# Reading the interface between a nanobody and an XRE-family regulator

The target is an XRE-family DNA-binding transcriptional regulator from Flavobacteriaceae, or possibly one domain of it: MNIIRLKEVLKKKGVTGKELAEKVGVTAGSISNISNGSIPRSETLVKIAQALDVDIRELFVSTKKNKTDNEKLKDAVRNIQEVISSNE

The starting binder is a 124-residue nanobody (VHH): QVQLVESGGGLVQAGGSLRLSCAASRRAFILAPMAWFRQAPGKEREFVAKIGWSGGSTTYGDSVKGRFTISRDNAEYLVYLQMDSLKPEDTAVYYCAAEDGLYGPRGPTYKTYWGQGTQVTVSS

The site on the target comprises helical residues K13, E19, L20, K23, V24, K47, Q50, A51 and L52, together with loop residues G14, V15, T16 and D53. Nanobody positions are numbered sequentially, without an antibody numbering scheme. All structures and binding effects here are computed rather than measured, so they may be mistaken. Each mutant is made from the running best and compared with it.

## CDR1, CDR2 and the surface around target V15

The first mutant changes L to F at position 31, in CDR1. The starting design has no reliable placement on the target, so L31 has no known contacts. What is the verdict on this substitution?

Strongly beneficial, by prediction. F31 settles against target V15, E19, L20, K23 and A51. A flat, rigid ring probably covers these nonpolar residues, and the carbon stems of the charged ones, better than leucine does. This mutant becomes the running best.

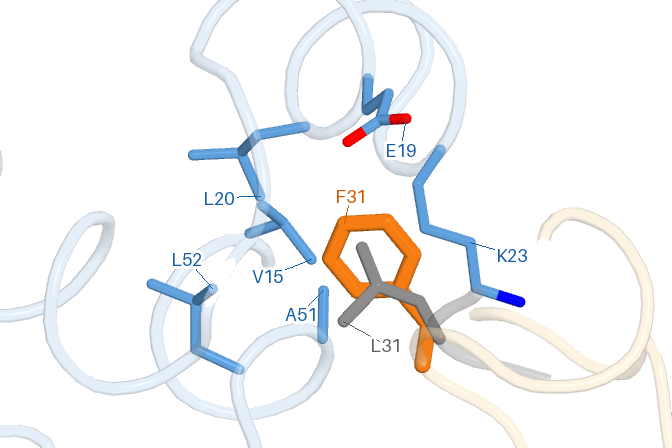
L to F at position 31 near target V15, E19, L20, K23 and A51, with the old side chain gray, the new one orange and target residues blue. Only one of the repeated predictions is pictured each time, with dashes for its possible hydrogen bonds; the text follows the consensus of the predictions, so the two can differ.

The next mutant combines F to I at position 31, S to D at 54, D to P at 100 and Y to H at 103. Binder F31 occupies the patch just described, S54 hydrogen-bonds to target K13 and D53, D100 forms a salt bridge with target K23, and Y103 grazes target K47 and Q50. Gain, loss or wash?

A large predicted loss, with no dependable binding position. The ring and salt bridge are gone, and an acid at 54 would face the acidic target D53, but these effects cannot be separated.

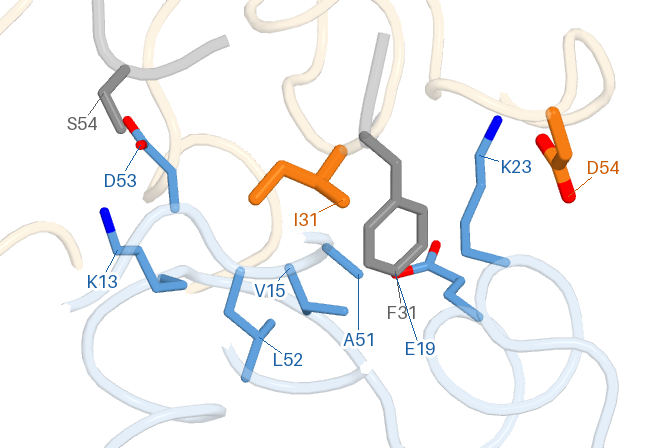
F to I at position 31 and S to D at 54, with target K13, V15, K23 and D53.

Binder W53, in CDR2, rests against target K13, V15, A51, L52 and D53 and makes a backbone hydrogen bond to the last. Is binding diminished by W to F at position 53?

Yes, it is predicted to be greatly diminished, and the mutant cannot be placed reliably. At this stage the interface may depend on tryptophan's broader surface.

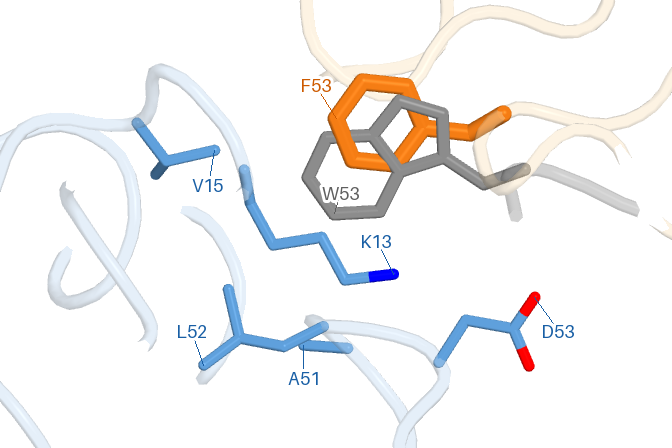
W to F at position 53, with target K13, V15, A51, L52 and D53.

## CDR3, CDR1 and the surface around target K23

Binder G101, in CDR3, only brushes target K23. How does G to F at position 101 affect affinity?

There is no discernible predicted effect. F101 lies against target K23 and makes a backbone hydrogen bond to it, while binder Y103 gains contact with target V24 and K47 and a hydrogen bond to Q50. Binder W53 loses target A51, which may offset these additions. The substitution is not kept.

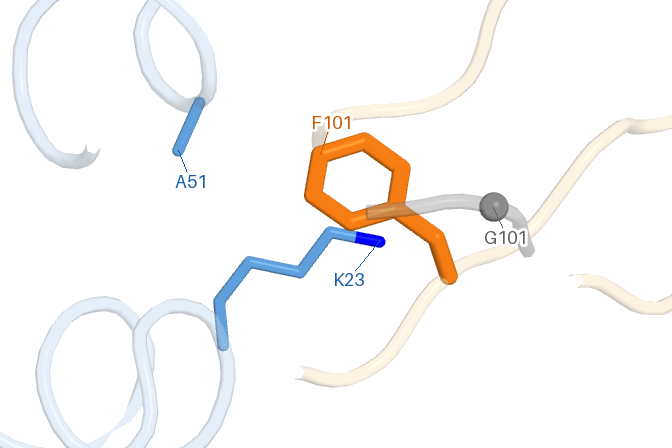
G to F at position 101, with target K23 and A51.

Binder F31 sits among target V15, E19, L20, K23 and A51. Is there any binding penalty from F to Y at position 31?

Yes, a heavy predicted penalty, and no credible pose remains. Tyrosine adds only a hydroxyl, so the patch probably lacks either room or a hydrogen-bond partner for it.

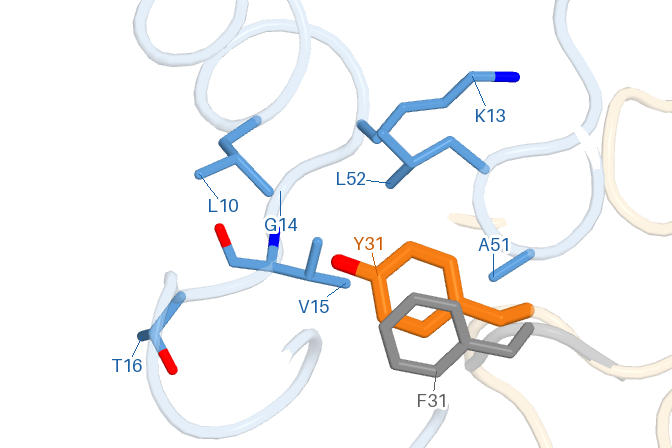
F to Y at position 31, overlaid on the earlier design's pose, with target L10, V15, A51 and L52.

Now G to F at position 101 comes with Y to F at 103 and P to R at 108. Binder G101 lightly contacts target K23, Y103 skims target K47 and Q50, and P108 has no consistent partner. Is the binder improved?

It appears so in the prediction. F101 meets target K23 and A51, with a backbone hydrogen bond to K23. F103 lies against target V24, K47, Q50 and A51, while R108 just reaches Q50. Since F101 alone is neutral, the gain seems to need at least one of its companions; perhaps the ring at 103 sits better without a hydroxyl. All three enter the running best.

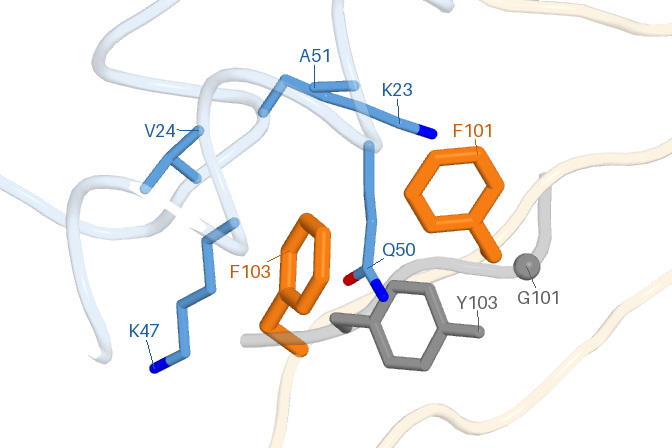
Y to F at position 103 and G to F at 101, with target K23, V24, K47, Q50 and A51.

This mutant carries R to M at position 27, F to D at 31, S to Q at 54 and F to Y at 101. Binder R27 grazes target E22, F31 covers the patch around target L20, S54 hydrogen-bonds to target K13 and D53, and F101 contacts target K23 and A51. What is the verdict?

Strongly detrimental in the model, which finds no trustworthy placement. Putting a charge on a greasy patch beside target E19 makes binder D31 a likely contributor, though it is not isolated.

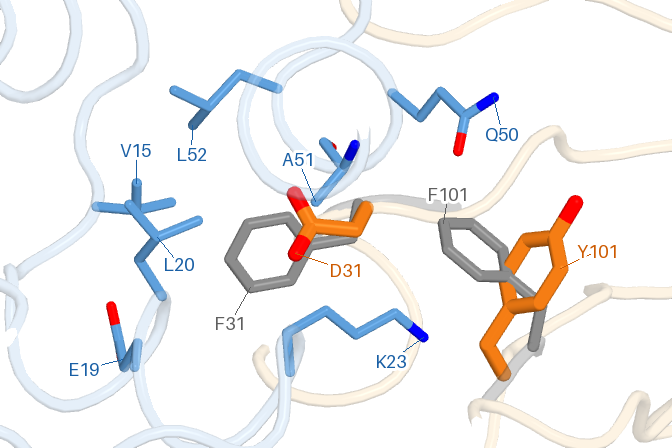
F to D at position 31 and F to Y at 101, overlaid on the earlier design's pose, with target V15, E19, L20, K23 and A51.

Consider F to W at position 31, where the phenyl ring touches target V15, E19, L20, K23 and A51. Is it a gain, a loss or a wash?

A large computed loss. W31 keeps those contacts and adds target L52, and binder R108 moves against target Q50. However, binder S54 loses some of its hydrogen bonding to target D53, and binder R27 comes near the like-charged target K23. The bulkier ring probably shifts the binder, at a cost the extra contacts cannot repay.

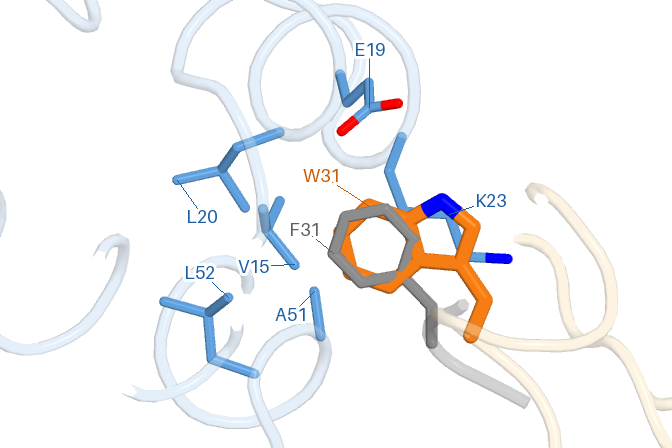
F to W at position 31, with target V15, E19, L20, K23, A51 and L52.

## CDR2 and its neighbors around target D53

In the running best, binder W53 contacts target K13, V15, L52 and D53. Is binding diminished by W to F at position 53 in this background?

No, predicted binding is about the same. F53 keeps those partners and makes a backbone hydrogen bond to target D53, against which binder S54 now also rests. The same substitution was costly earlier, so the remodeled CDR3 may have reduced the reliance on tryptophan. The running best keeps W53.

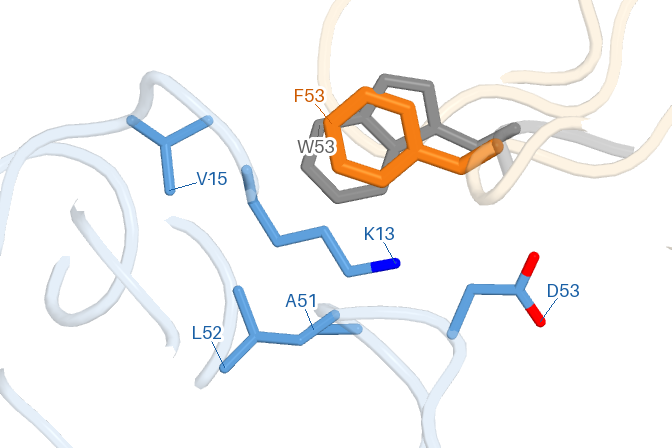
W to F at position 53, with target K13, V15, L52 and D53.

Next come R to K at position 26, F to W at 31, F to Y at 101 and F to S at 103. Binder R26 forms a salt bridge with target E19 and a hydrogen bond to the target G14 backbone. The three phenylalanines cover target residues including V15, K23, V24 and A51. What happens to affinity?

Predicted affinity falls sharply, and the pose becomes uncertain. W31 is already costly alone, and serine at 103 may add to the harm by uncovering target V24.

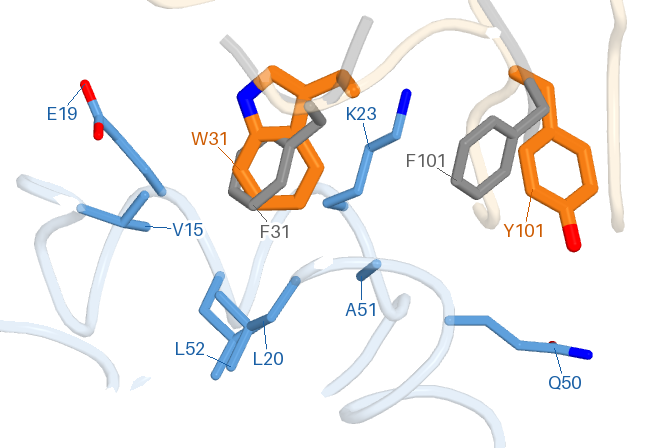
F to W at position 31 and F to Y at 101, with target V15, L20, K23, Q50 and A51.

Another mutant has I to V at position 30, G to S at 52, W to F at 53 and L to S at 102. Binder I30 leans on target V15 and E19, G52 brushes target D53, W53 contacts target K13, V15, L52 and D53, and L102 has no regular contact. Any binding penalty?

None; the prediction is a bonus. Binder S52 hydrogen-bonds to target D53, and S54 rests against that residue. F53 keeps the tryptophan's partners, V30 only grazes target V15, and S102 remains unengaged. A small hydroxyl suits an aspartate, making the new hydrogen bond a plausible but unproven cause. All four substitutions are carried forward.

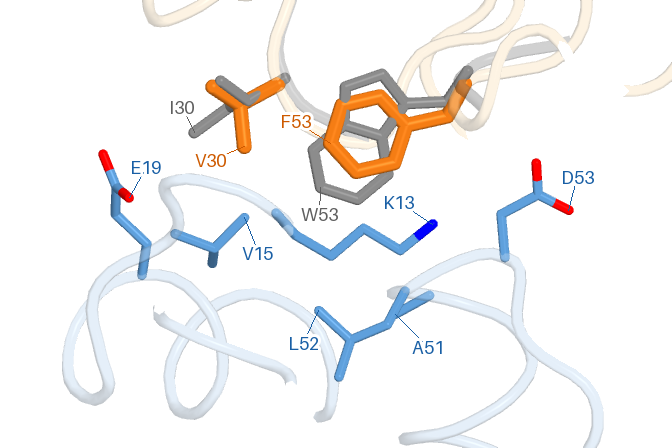
W to F at position 53 and I to V at 30, with target K13, V15, E19, L52 and D53.

Take F to H at position 31, S to R at 52 and R to K at 108. Binder F31 fills the patch around target L20, S52 hydrogen-bonds to target D53, and R108 skims target Q50. Is the binder improved?

It appears not; predicted binding worsens greatly, with no convincing pose. Histidine may be too polar for the patch, and arginine too long for position 52 despite its complementary charge.

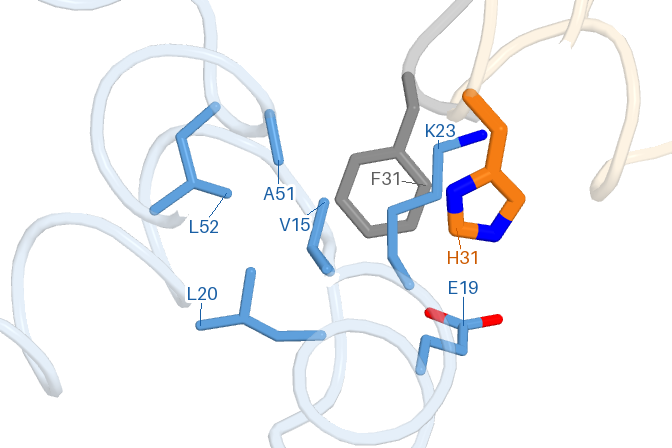
F to H at position 31, overlaid on the earlier design's pose, with target V15, E19, L20, K23 and A51.

## The three loops across the site

Binder F101 lies against target K23 and A51, with a backbone hydrogen bond to K23. What is the verdict on F to P at position 101?

Strongly detrimental, as modeled. P101 makes only glancing contact with target K23, and binder F53 loses target K13, although binder F103 gains a backbone-to-backbone hydrogen bond with K23. Glycine served as well as phenylalanine here earlier, so proline's constrained backbone may matter as much as the missing aromatic ring.

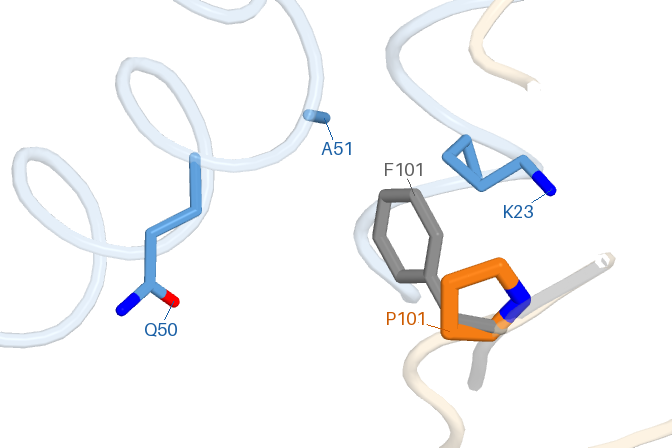
F to P at position 101, with target K23, Q50 and A51.

This mutant joins R to K at position 26, F to I at 31, F to D at 53 and D to E at 100. Binder R26 engages target G14 and E19, F31 and F53 both contact target V15 among others, and D100 pairs with target K23. Gain, loss or wash?

A large predicted loss, leaving no reliable placement. The substitutions at 26 and 100 preserve charge, so suspicion falls more on the two lost rings and on an acid placed beside target D53.

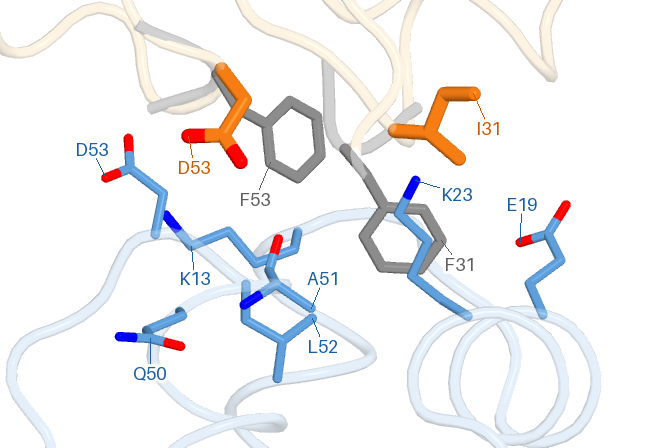
F to I at position 31 and F to D at 53, overlaid on the earlier design's pose, with target K13, E19, K23, L52 and D53.

Here the substitutions are S to W at position 52, F to V at 53 and F to M at 103. Binder S52 hydrogen-bonds to target D53, F53 touches target K13, V15, L52 and D53, and F103 spans target K23, V24, K47, Q50 and A51. Is binding diminished?

Yes, severely in the prediction, and the complex has no settled arrangement. Crowding at 52 or reduced coverage at 53 and 103 could each contribute.

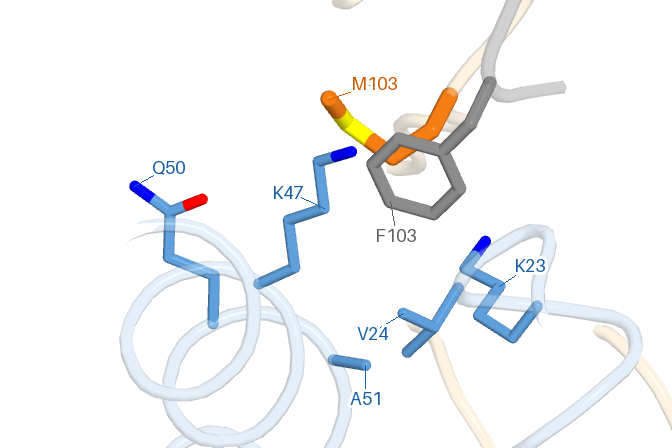
F to M at position 103, with target K23, V24, K47, Q50 and A51.

Binder F31 still contacts target V15, E19, L20, K23 and A51. How does F to R at position 31 affect affinity?

Predicted affinity drops steeply, and no dependable pose is found. Arginine could in principle pair with target E19, but a flexible, charged side chain probably suits neither the nonpolar floor nor neighboring target K23.

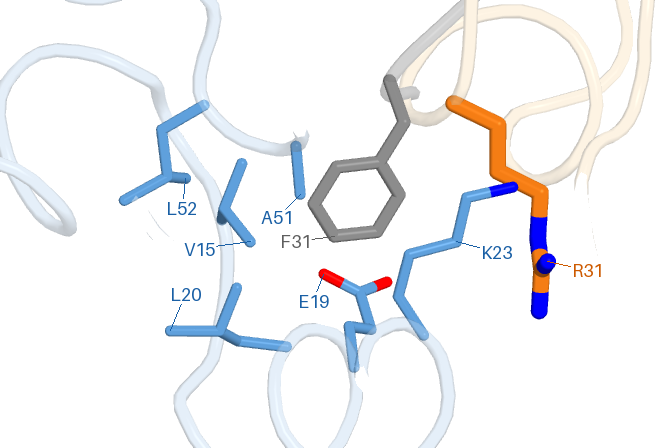
F to R at position 31, overlaid on the earlier design's pose, with target V15, E19, L20, K23 and A51.

Binder E99, in CDR3, has no persistent contact with the target. Is there any binding penalty from E to L at position 99?

None; there is a predicted bonus. L99 also stays off the target, and binder F53 loses target K13, so the contacts do not explain the gain. An effect on loop shape is possible. This mutant becomes the running best.

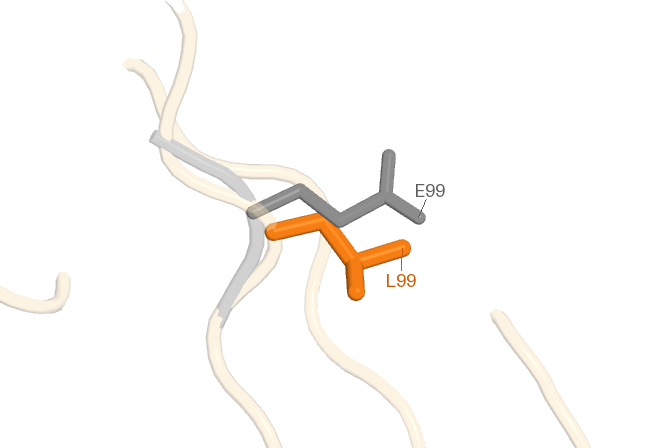
E to L at position 99, with no target residue close enough to be drawn.

## What the predictions favor at this site

The best design overall carries V30, F31, S52, F53, L99, F101, S102, F103 and R108. It has a confidently modeled interface and is predicted to bind far better than the start.

Its sequence is: QVQLVESGGGLVQAGGSLRLSCAASRRAFVFAPMAWFRQAPGKEREFVAKISFSGGSTTYGDSVKGRFTISRDNAEYLVYLQMDSLKPEDTAVYYCAALDFSFGPRGRTYKTYWGQGTQVTVSS

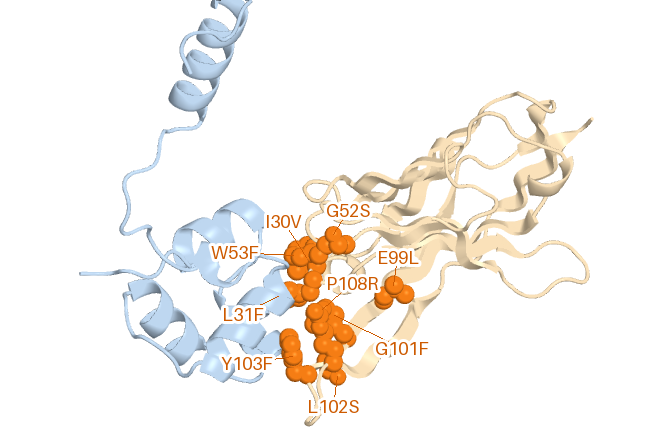
The final complex, with the target pale blue, the binder pale orange and side chains that differ from the start as orange spheres.

The predictions favor nonpolar rings bordered by polar contacts. The clearest preference is for phenylalanine at binder position 31, against target V15, E19, L20, K23 and A51. Leucine, tyrosine, tryptophan and arginine each do far worse in direct comparisons. Position 53 is served by an aromatic residue over target V15 and L52, with phenylalanine matching tryptophan only after CDR3 is remodeled. Binder F101 and F103 extend the coverage to target V24, K47 and Q50, though their support comes from a combined mutant.

Around these rings, binder S52 and S54 hydrogen-bond to target D53, R26 engages target E19 and the G14 backbone, and D100 pairs with target K23. These roles rest on modeled contacts, as none is tested alone. Leucine is favored over glutamate at 99 without touching the target.

The predictions argue against added bulk, polarity or charge at 31 and against proline at 101. More tentatively, they disfavor acids facing target D53, large side chains at 52, and losing the rings at 53 and 103.